An antibody Fv against a helix-turn-helix protein from Actinomycetota

The starting design is an antibody Fv set against a mostly helical face of a helix-turn-helix type 11 domain-containing protein from Actinomycetota. Nothing here was tested at the bench, and every structure and effect on binding is a computed prediction.

Target sequence, possibly one domain of the protein: MNRTARLYALVEELRAAAPRPLTVAALAARFEISTRTVQRDLQALMQTGVPVRTTPGRGGGWSIAPEMTLPRSTSPPMKPRH

Starting design: VH: EVQLQQSGPELVKPGASVKMSCKASGYTFTDFNMHWVKQKPGQGLEWIGYIFTDDGGTKYNEKFKGKATLTSDKSSSTAYMELSSLTSEDSAVYYCARNQYLDYWGQGTLVTVSA VL: DIVMTQSPATLSVTPGDRVSLSCRASQSIGIALHWYRQKSHESPRLLIKYASTRASGIPSRFSGSGSGSDFTLSINSVEPEDVGVYYCQNTLGGRTTFGSGTKLEIK

Predicted starting complex, target first:
Amino acid sequence: MNRTARLYALVEELRAAAPRPLTVAALAARFEISTRTVQRDLQALMQTGVPVRTTPGRGGGWSIAPEMTLPRSTSPPMKPRH
Amino acid sequence: EVQLQQSGPELVKPGASVKMSCKASGYTFTDFNMHWVKQKPGQGLEWIGYIFTDDGGTKYNEKFKGKATLTSDKSSSTAYMELSSLTSEDSAVYYCARNQYLDYWGQGTLVTVSA
Amino acid sequence: DIVMTQSPATLSVTPGDRVSLSCRASQSIGIALHWYRQKSHESPRLLIKYASTRASGIPSRFSGSGSGSDFTLSINSVEPEDVGVYYCQNTLGGRTTFGSGTKLEIK
Repeated sequence: MNRTARLYALVEELRAAAPRPLTVAALAARFEISTRTVQRDLQALMQTGVPVRTTPGRGGGWSIAPEMTLPRSTSPPMKPRH
Repeated sequence: EVQLQQSGPELVKPGASVKMSCKASGYTFTDFNMHWVKQKPGQGLEWIGYIFTDDGGTKYNEKFKGKATLTSDKSSSTAYMELSSLTSEDSAVYYCARNQYLDYWGQGTLVTVSA
Repeated sequence: DIVMTQSPATLSVTPGDRVSLSCRASQSIGIALHWYRQKSHESPRLLIKYASTRASGIPSRFSGSGSGSDFTLSINSVEPEDVGVYYCQNTLGGRTTFGSGTKLEIK
């Protein structure tokens, strides 16, 4: 999966789980990539304004605010939505 | 090797309930959702719902609320589905499948509802 | 719910043919679209995830394209083992709907 497609898919996995956080380990397993790649992707999403959050500790992970979703046209990858 | 092993076929009477199992192996059970899918003989696929195996949270197709109940047991890496108030419309093969894009599927559990 | 419309319902082909199967969503689903093949008396098997990414172990003759509401699965040289029913799946927002399927047959 190229990085542009993976960033979109990552947002969809977080939206699907919301409000539950997903661990970096779970995301890495789901996408069949390293935890380091997941961390870089999550940082890229944060830097572009996607409202991802981290919850430290046991039972924590990464989540997206369910009431605060960015329009898809403002996502960092420039793939057509329609 | 990822495997989802489902419980054997069930022959049941109308009005009864049935609980089937899906035992996972070869991966970290709590990293993935477990979905359940219905397929009537000679027909297409119909999504029932999923369980988030980490915390037990569920999401259901509205059509199956009150019909299907999804649970799981982390200690045995097993997901369960219970179907209640069975009718002939519930006769189908029921699959468990891992993840949102369903990358691994169980072999299916045949449920036959017969008077 | 998002309705997934697959066409054609049945496709009869000769081995070696290039074929395309269509899947359309009733509203935009971005790239949250996945493809499966189900052989007779077997469980479905994932072919393509997120519109265009081949699943592990899937031959390169399978490819997926599209985004938004209009998606295509292509098989660039059909083999006899490709006989089966092909389903598309929407997963937008964690909710799943399947298309009605396209049956691929060998003439």

Residues are numbered sequentially along each chain, not by an antibody convention, and binder residues are marked heavy or light. In the heavy chain, Asp31 and Phe32 of CDR-H1 lie against the helix bearing target Ala26, Ala29 and Arg30, and Tyr101 of CDR-H3 hydrogen-bonds to the backbone of that arginine. CDR-H2 meets a target loop, with heavy Phe52 against Arg20 and Leu22 and heavy Asp55 in a salt bridge with Arg20. The light chain covers the target's N-terminal end: light Ile31 rests on Tyr8, light Thr53 on Met1, and light Tyr50 on Met1 and Ala9, with a hydrogen bond to Glu13. Light Lys49, in the framework, pairs with target Glu32.

1. The first trial puts leucine in place of light Ile31, the CDR-L1 residue resting on target Tyr8. Predicted binding is essentially unchanged, and the starting design remains the running best. Leucine keeps that contact, the backbones of light residues 29 and 31 hydrogen-bond to Tyr8, and heavy Gln100 settles against target Glu13. Either aliphatic shape seems able to cover the ring.

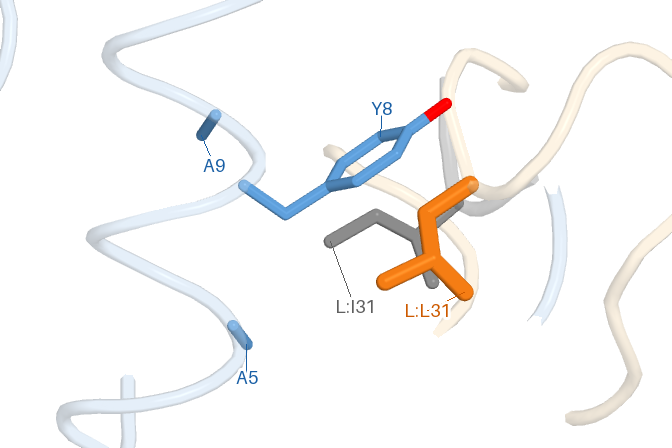
Leucine in place of light Ile31 near target Ala5, Tyr8 and Ala9, with the old side chain gray, the new one orange and target residues blue. The close-ups each come from a single predicted structure, whose polar contacts are dashed; the text follows the consensus of the predictions, so the two can differ.

2. Tyrosine goes in place of heavy Phe32, whose ring lies against target Ala29 and Arg30. The mutation is predicted to weaken binding and is dropped. Tyrosine keeps both contacts and adds a hydrogen bond to the Ala29 backbone, so the contacts alone do not explain the loss. Possibly the hydroxyl costs more to strip of water than the new bond repays.

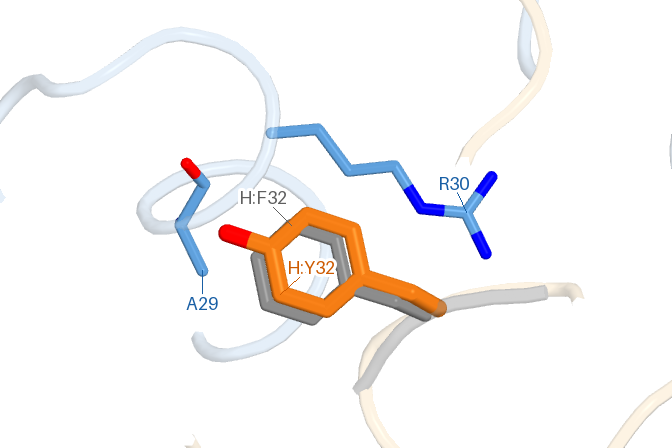
Tyrosine in place of heavy Phe32, with target Ala29 and Arg30.

3. This trial combines tyrosine in place of heavy Asn33, which only grazes target Arg30, with glutamate in place of heavy Phe52, which covers target Arg20 and Leu22. Predicted affinity falls sharply, and both are discarded. The variant cannot be placed reliably on the target. Glutamate might pair with an arginine, but it gives up a broad nonpolar surface, and tyrosine may crowd position 33. Either could be responsible.

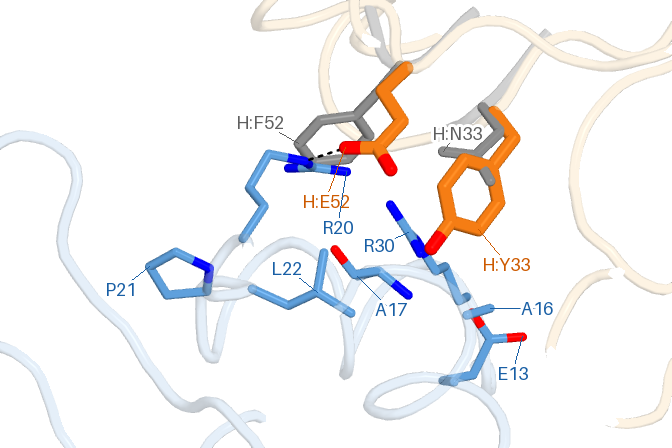
Glutamate in place of heavy Phe52 and tyrosine in place of heavy Asn33, with target residues including Arg20, Leu22 and Arg30.

4. Aspartate in place of light Ile29 comes with glutamine in place of light Tyr50. The isoleucine has no consistent target contact, whereas the tyrosine touches target Met1 and Ala9 and hydrogen-bonds to Glu13. The calculation strongly disfavors the pair, and neither is kept. No dependable pose emerges. Losing the ring is a plausible cause, though a charge at position 29 could also unsettle CDR-L1.

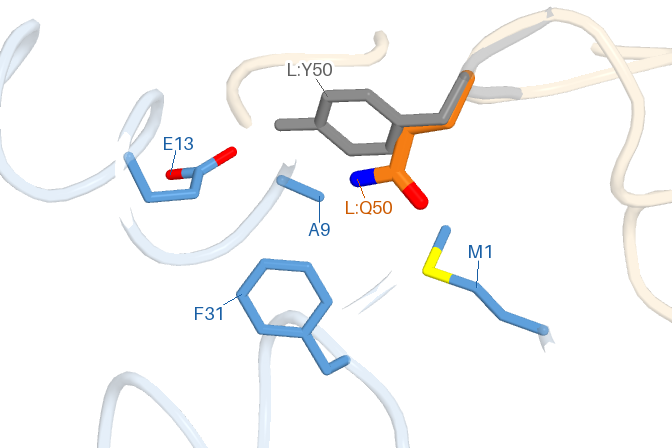
Glutamine in place of light Tyr50, laid onto the earlier design's pose, with target Met1, Ala9, Glu13 and Phe31.

5. Next is leucine in place of light Thr53, the CDR-L2 residue against target Met1. Predicted affinity holds about level, so threonine stays. Leucine merely brushes target Ala5, and light Tyr50 loses Met1. Elsewhere, heavy Asn99 and Gln100 gain hydrogen bonds to target Arg30 and Glu13, respectively. The gains and losses may roughly cancel.

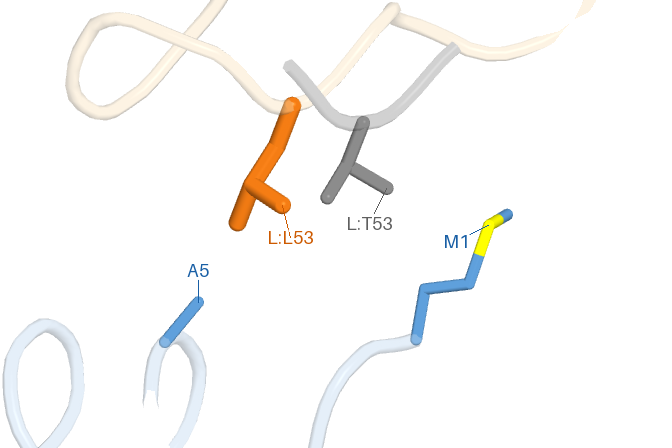
Leucine in place of light Thr53, with target Met1 and Ala5.

6. The mutations are arginine in place of heavy Asn99, which lightly touches target Glu13 and Arg30, and proline in place of light Gly30, which has no lasting target contact. Predicted binding is greatly reduced, and the running best stands. The pose is too uncertain to read contacts from. Arginine would bring bulk and positive charge close to Arg30, while proline could deny CDR-L1 a backbone shape that glycine allows. The trial cannot separate these effects.

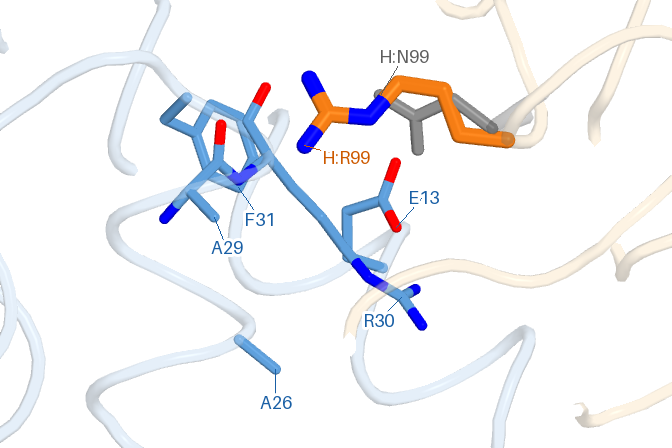
Arginine in place of heavy Asn99, laid onto the earlier design's pose, with target residues including Glu13, Arg30 and Phe31.

7. Glutamate goes in place of heavy Phe32, the ring against target Ala29 and Arg30, and glutamine in place of heavy Tyr101, which bonds to the Arg30 backbone. Together they are predicted to weaken binding severely, and are set aside. Glutamate forms a salt bridge with Arg30 and glutamine a hydrogen bond with target Glu13, but the pose shifts. Heavy Asp31 loses target Ala26 and Arg30, and heavy Phe52 trades Leu22 for Ala17. The new polar pairings apparently cannot replace the fit that the rings provided.

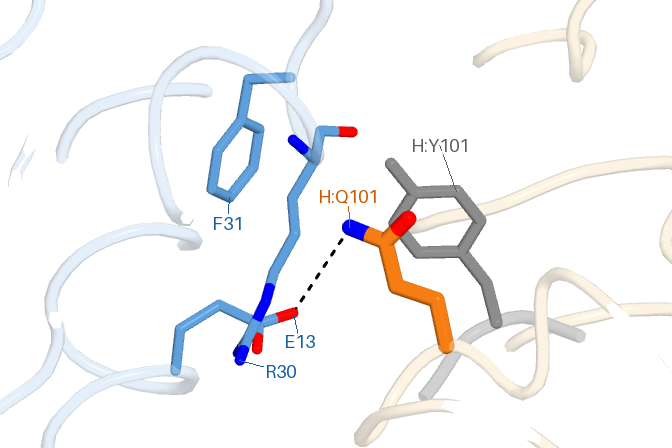
Glutamine in place of heavy Tyr101, with target Glu13, Arg30 and Phe31.

8. Glutamine in place of light Tyr50 is now tried alone, at the residue contacting target Met1, Ala9 and Glu13. Predicted affinity drops steeply, and tyrosine is retained. Again there is no trustworthy pose, so this mutation would suffice to explain trial 4. Glutamine can donate a hydrogen bond, but it probably lacks the reach and flat surface that let tyrosine bond to Glu13 while covering its nonpolar neighbors.

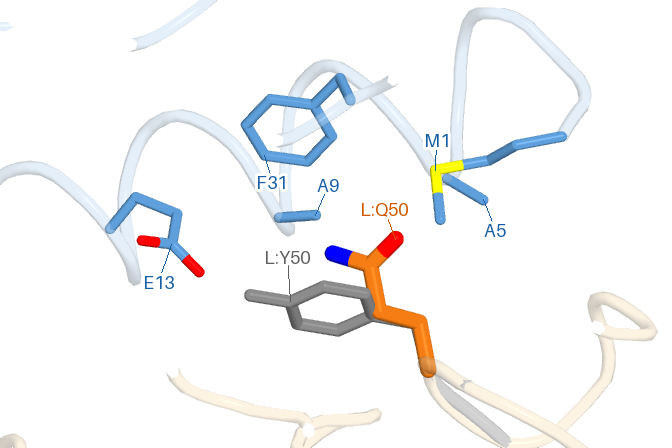
Glutamine in place of light Tyr50, laid onto the earlier design's pose, with target Met1, Ala5, Ala9, Glu13 and Phe31.

9. This trial has alanine in place of heavy Phe52, which lies over target Arg20 and Leu22, and glutamine in place of heavy Lys59, which just reaches target Ala16. The pair is heavily disfavored by the calculation and goes no further. The complex has no well-defined arrangement. This trial and trial 3 both remove the Phe52 ring, which suggests that it matters, although neither changes it alone.

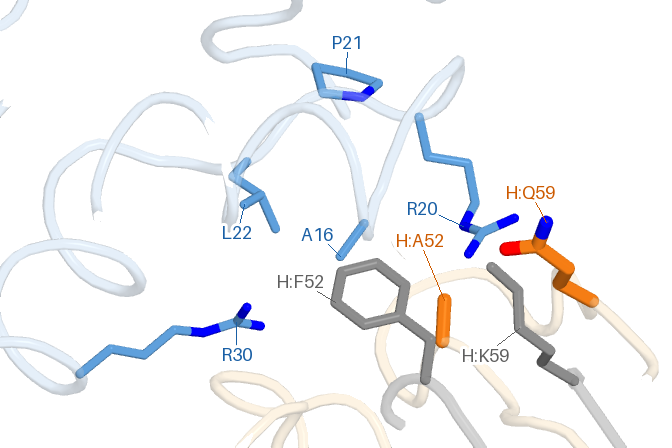
Alanine in place of heavy Phe52 and glutamine in place of heavy Lys59, with target residues including Ala16, Arg20 and Leu22.

10. Phenylalanine goes in place of heavy Gln100, a CDR-H3 residue in only marginal contact with target Glu13 and Ala16. The mutation is predicted to strengthen binding, and this design becomes the running best. The ring lies on target Ala16 and Ala17, whose small methyl side chains leave a shallow nonpolar patch that glutamine probably used poorly. Heavy Asn33 and Asn99 also gain hydrogen bonds to target Arg30, while heavy Phe52 exchanges Leu22 for Ala17. The benefit may therefore come both from the ring and from better seating of its neighbors.

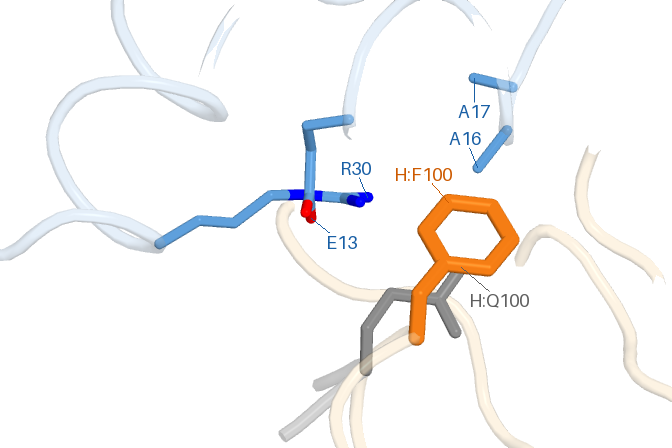
Phenylalanine in place of heavy Gln100, with target Glu13, Ala16, Ala17 and Arg30.

11. With heavy Phe100 carried forward, serine goes in place of heavy Asp31 and lysine in place of light Thr53. The aspartate touches target Ala26 and bonds through its backbone to Arg30; the threonine touches target Met1. Predicted binding is much reduced, and both mutations are dropped. The new residues keep those contacts. Light Ile31 loses target Ala9 and light Tyr50 trades Phe31 for Glu13, which hardly accounts for so large a fall. Both mutations make the binder more positive, which may suit this arginine-bearing surface poorly.

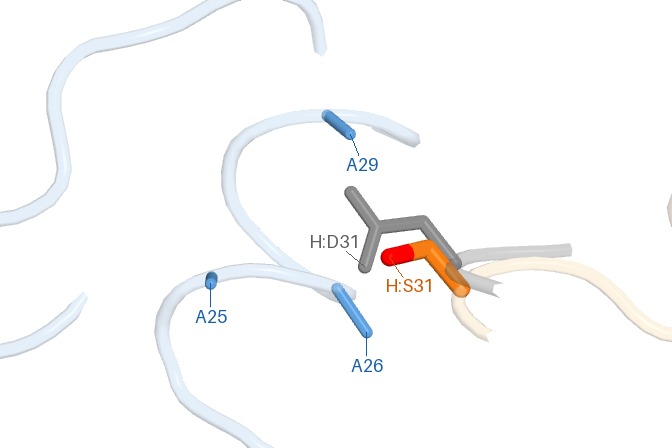
Serine in place of heavy Asp31, with target Ala25, Ala26 and Ala29.

12. The mutation is asparagine in place of heavy Asp55, which forms a salt bridge with target Arg20. Predicted affinity falls a long way, so aspartate stays. Asparagine makes only glancing contact with Arg20. The salt bridge that heavy Asp54 makes to that arginine in the running best also disappears, as do the hydrogen bonds from heavy Asn33 and Asn99 to target Arg30, though heavy Tyr50 regains a bond to the Ala16 backbone. Since asparagine is nearly the same shape as aspartate, the charge is very likely what counts.

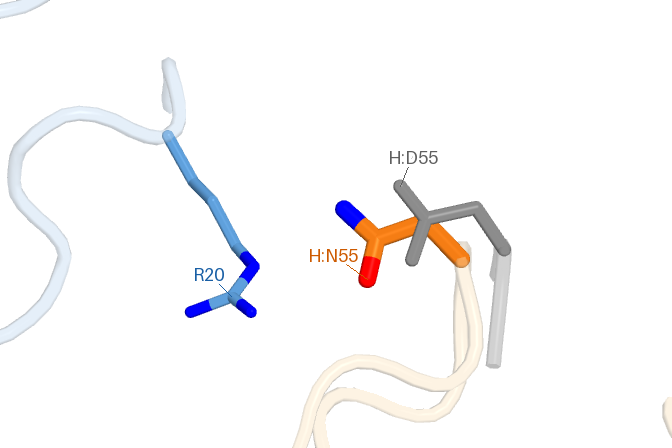
Asparagine in place of heavy Asp55, with target Arg20.

13. This trial puts phenylalanine in place of light Thr53, next to target Met1. The calculation shows no real preference, and the running best is unaltered. The ring contacts both Met1 and Ala5, but light Tyr50 gives up Met1. As with leucine, extra nonpolar bulk here seems to rearrange contacts without net gain.

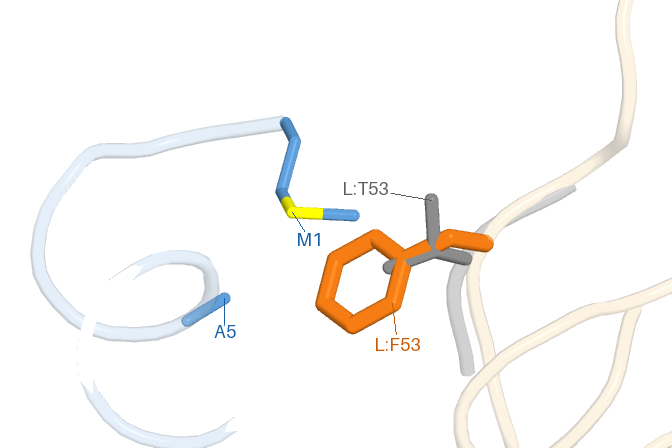
Phenylalanine in place of light Thr53, with target Met1 and Ala5.

14. Glutamate in place of heavy Asp54, which pairs with target Arg20, is combined with serine in place of light Thr53, which touches target Met1. Predicted binding is improved, and both mutations join heavy Phe100 in the new running best. Serine keeps Met1, glutamate has no persistent target contact, and heavy Phe52 returns from Ala17 to Leu22. A gain alongside a lost salt bridge is not readily explained by the contacts, and neither mutation can be credited alone. The bridge from position 54 does appear dispensable, at least while that residue remains acidic and heavy Asp55 holds Arg20.

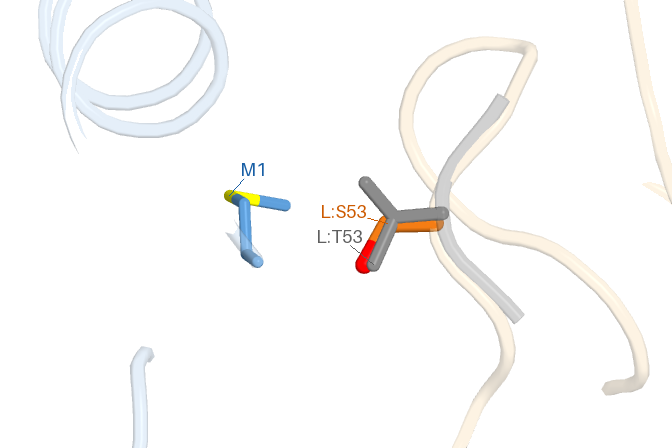
Serine in place of light Thr53, with target Met1.

15. In CDR-L3, tyrosine goes in place of light Leu92, which skims target Glu12, and arginine in place of light Gly93, which skims target Arg15 and Ala16. The calculation disfavors the pair, so neither is adopted. Tyrosine lies against Glu12 as light Tyr50 loses it, and light Lys49 regains its salt bridge with target Glu32. The new arginine presses against Arg15, and repulsion between those like charges may outweigh the added contact.

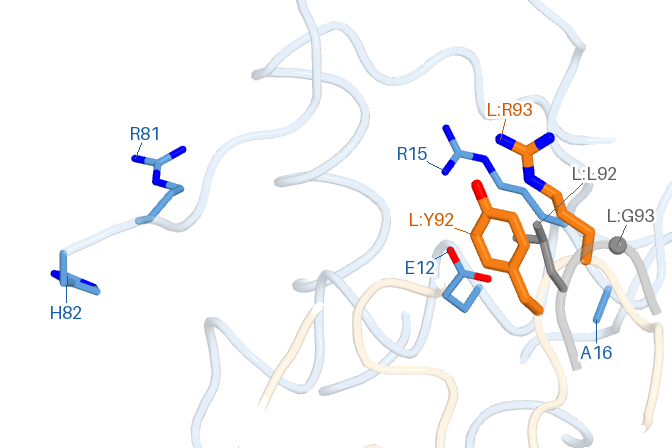
Arginine in place of light Gly93 and tyrosine in place of light Leu92, with target residues including Glu12, Arg15 and Ala16.

16. Arginine in place of light Gly93, at the fringe of target Arg15 and Ala16, is tried by itself. Predicted affinity falls, and glycine is kept. Residue 93 gains a backbone hydrogen bond to target Glu12 and light Lys49 again pairs with Glu32, but light Ile31 loses Ala9 and the arginine still sits near Arg15. This mutation is thus enough to explain trial 15, probably through repulsion, though the loss of glycine's flexibility could contribute.

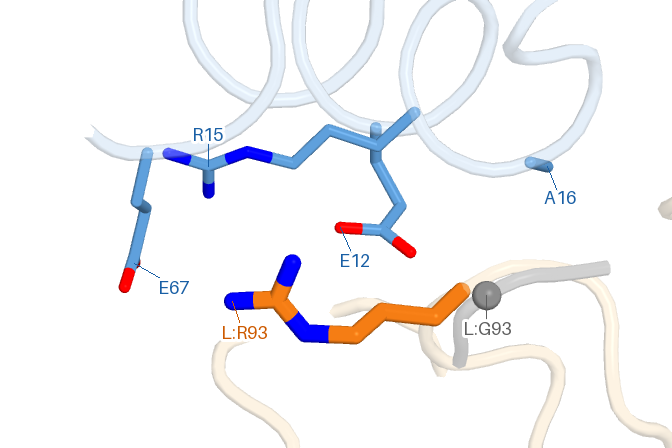
Arginine in place of light Gly93, with target residues including Glu12, Arg15 and Ala16.

The best design overall comes from trial 14, with phenylalanine in place of heavy Gln100, glutamate in place of heavy Asp54 and serine in place of light Thr53. Its predicted binding is far better than that of the start, and its interface is modelled with confidence.

Final design: VH: EVQLQQSGPELVKPGASVKMSCKASGYTFTDFNMHWVKQKPGQGLEWIGYIFTEDGGTKYNEKFKGKATLTSDKSSSTAYMELSSLTSEDSAVYYCARNFYLDYWGQGTLVTVSA VL: DIVMTQSPATLSVTPGDRVSLSCRASQSIGIALHWYRQKSHESPRLLIKYASSRASGIPSRFSGSGSGSDFTLSINSVEPEDVGVYYCQNTLGGRTTFGSGTKLEIK

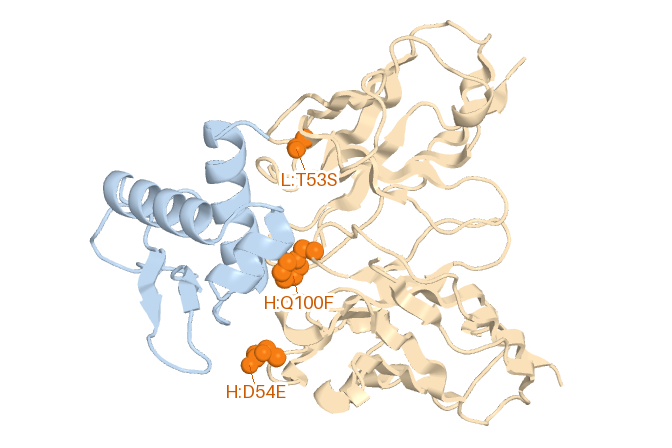
The whole final complex, with the target pale blue, the binder pale orange and the side chains that differ from the start as orange spheres.

For this target, the predictions favor aromatic rings on its nonpolar patches, with well-placed polar partners beside them. Heavy 100 does well as phenylalanine over target Ala16 and Ala17, and heavy 32 as phenylalanine, without a hydroxyl, against Ala29 and Arg30. Light 50 calls for tyrosine, which in the final model covers target Ala9, Glu12 and Phe31 and bonds to Glu13. Target Arg20 wants a negative charge at heavy 55 and probably the ring of heavy Phe52, which also covers Leu22. Target Arg30 is held by hydrogen bonds from heavy Asp31, Asn33, Asn99 and Tyr101, though none of these was changed alone.

The calculation is more permissive at light 31, where isoleucine or leucine serves against target Tyr8, and at light 53, where small polar and larger nonpolar residues are both tolerated. What it disfavors is neutralizing heavy Asp55, trading interface rings for polar or small side chains, and putting arginine beside target Arg15. An added hydrogen bond or salt bridge is not in itself a sign of better predicted binding.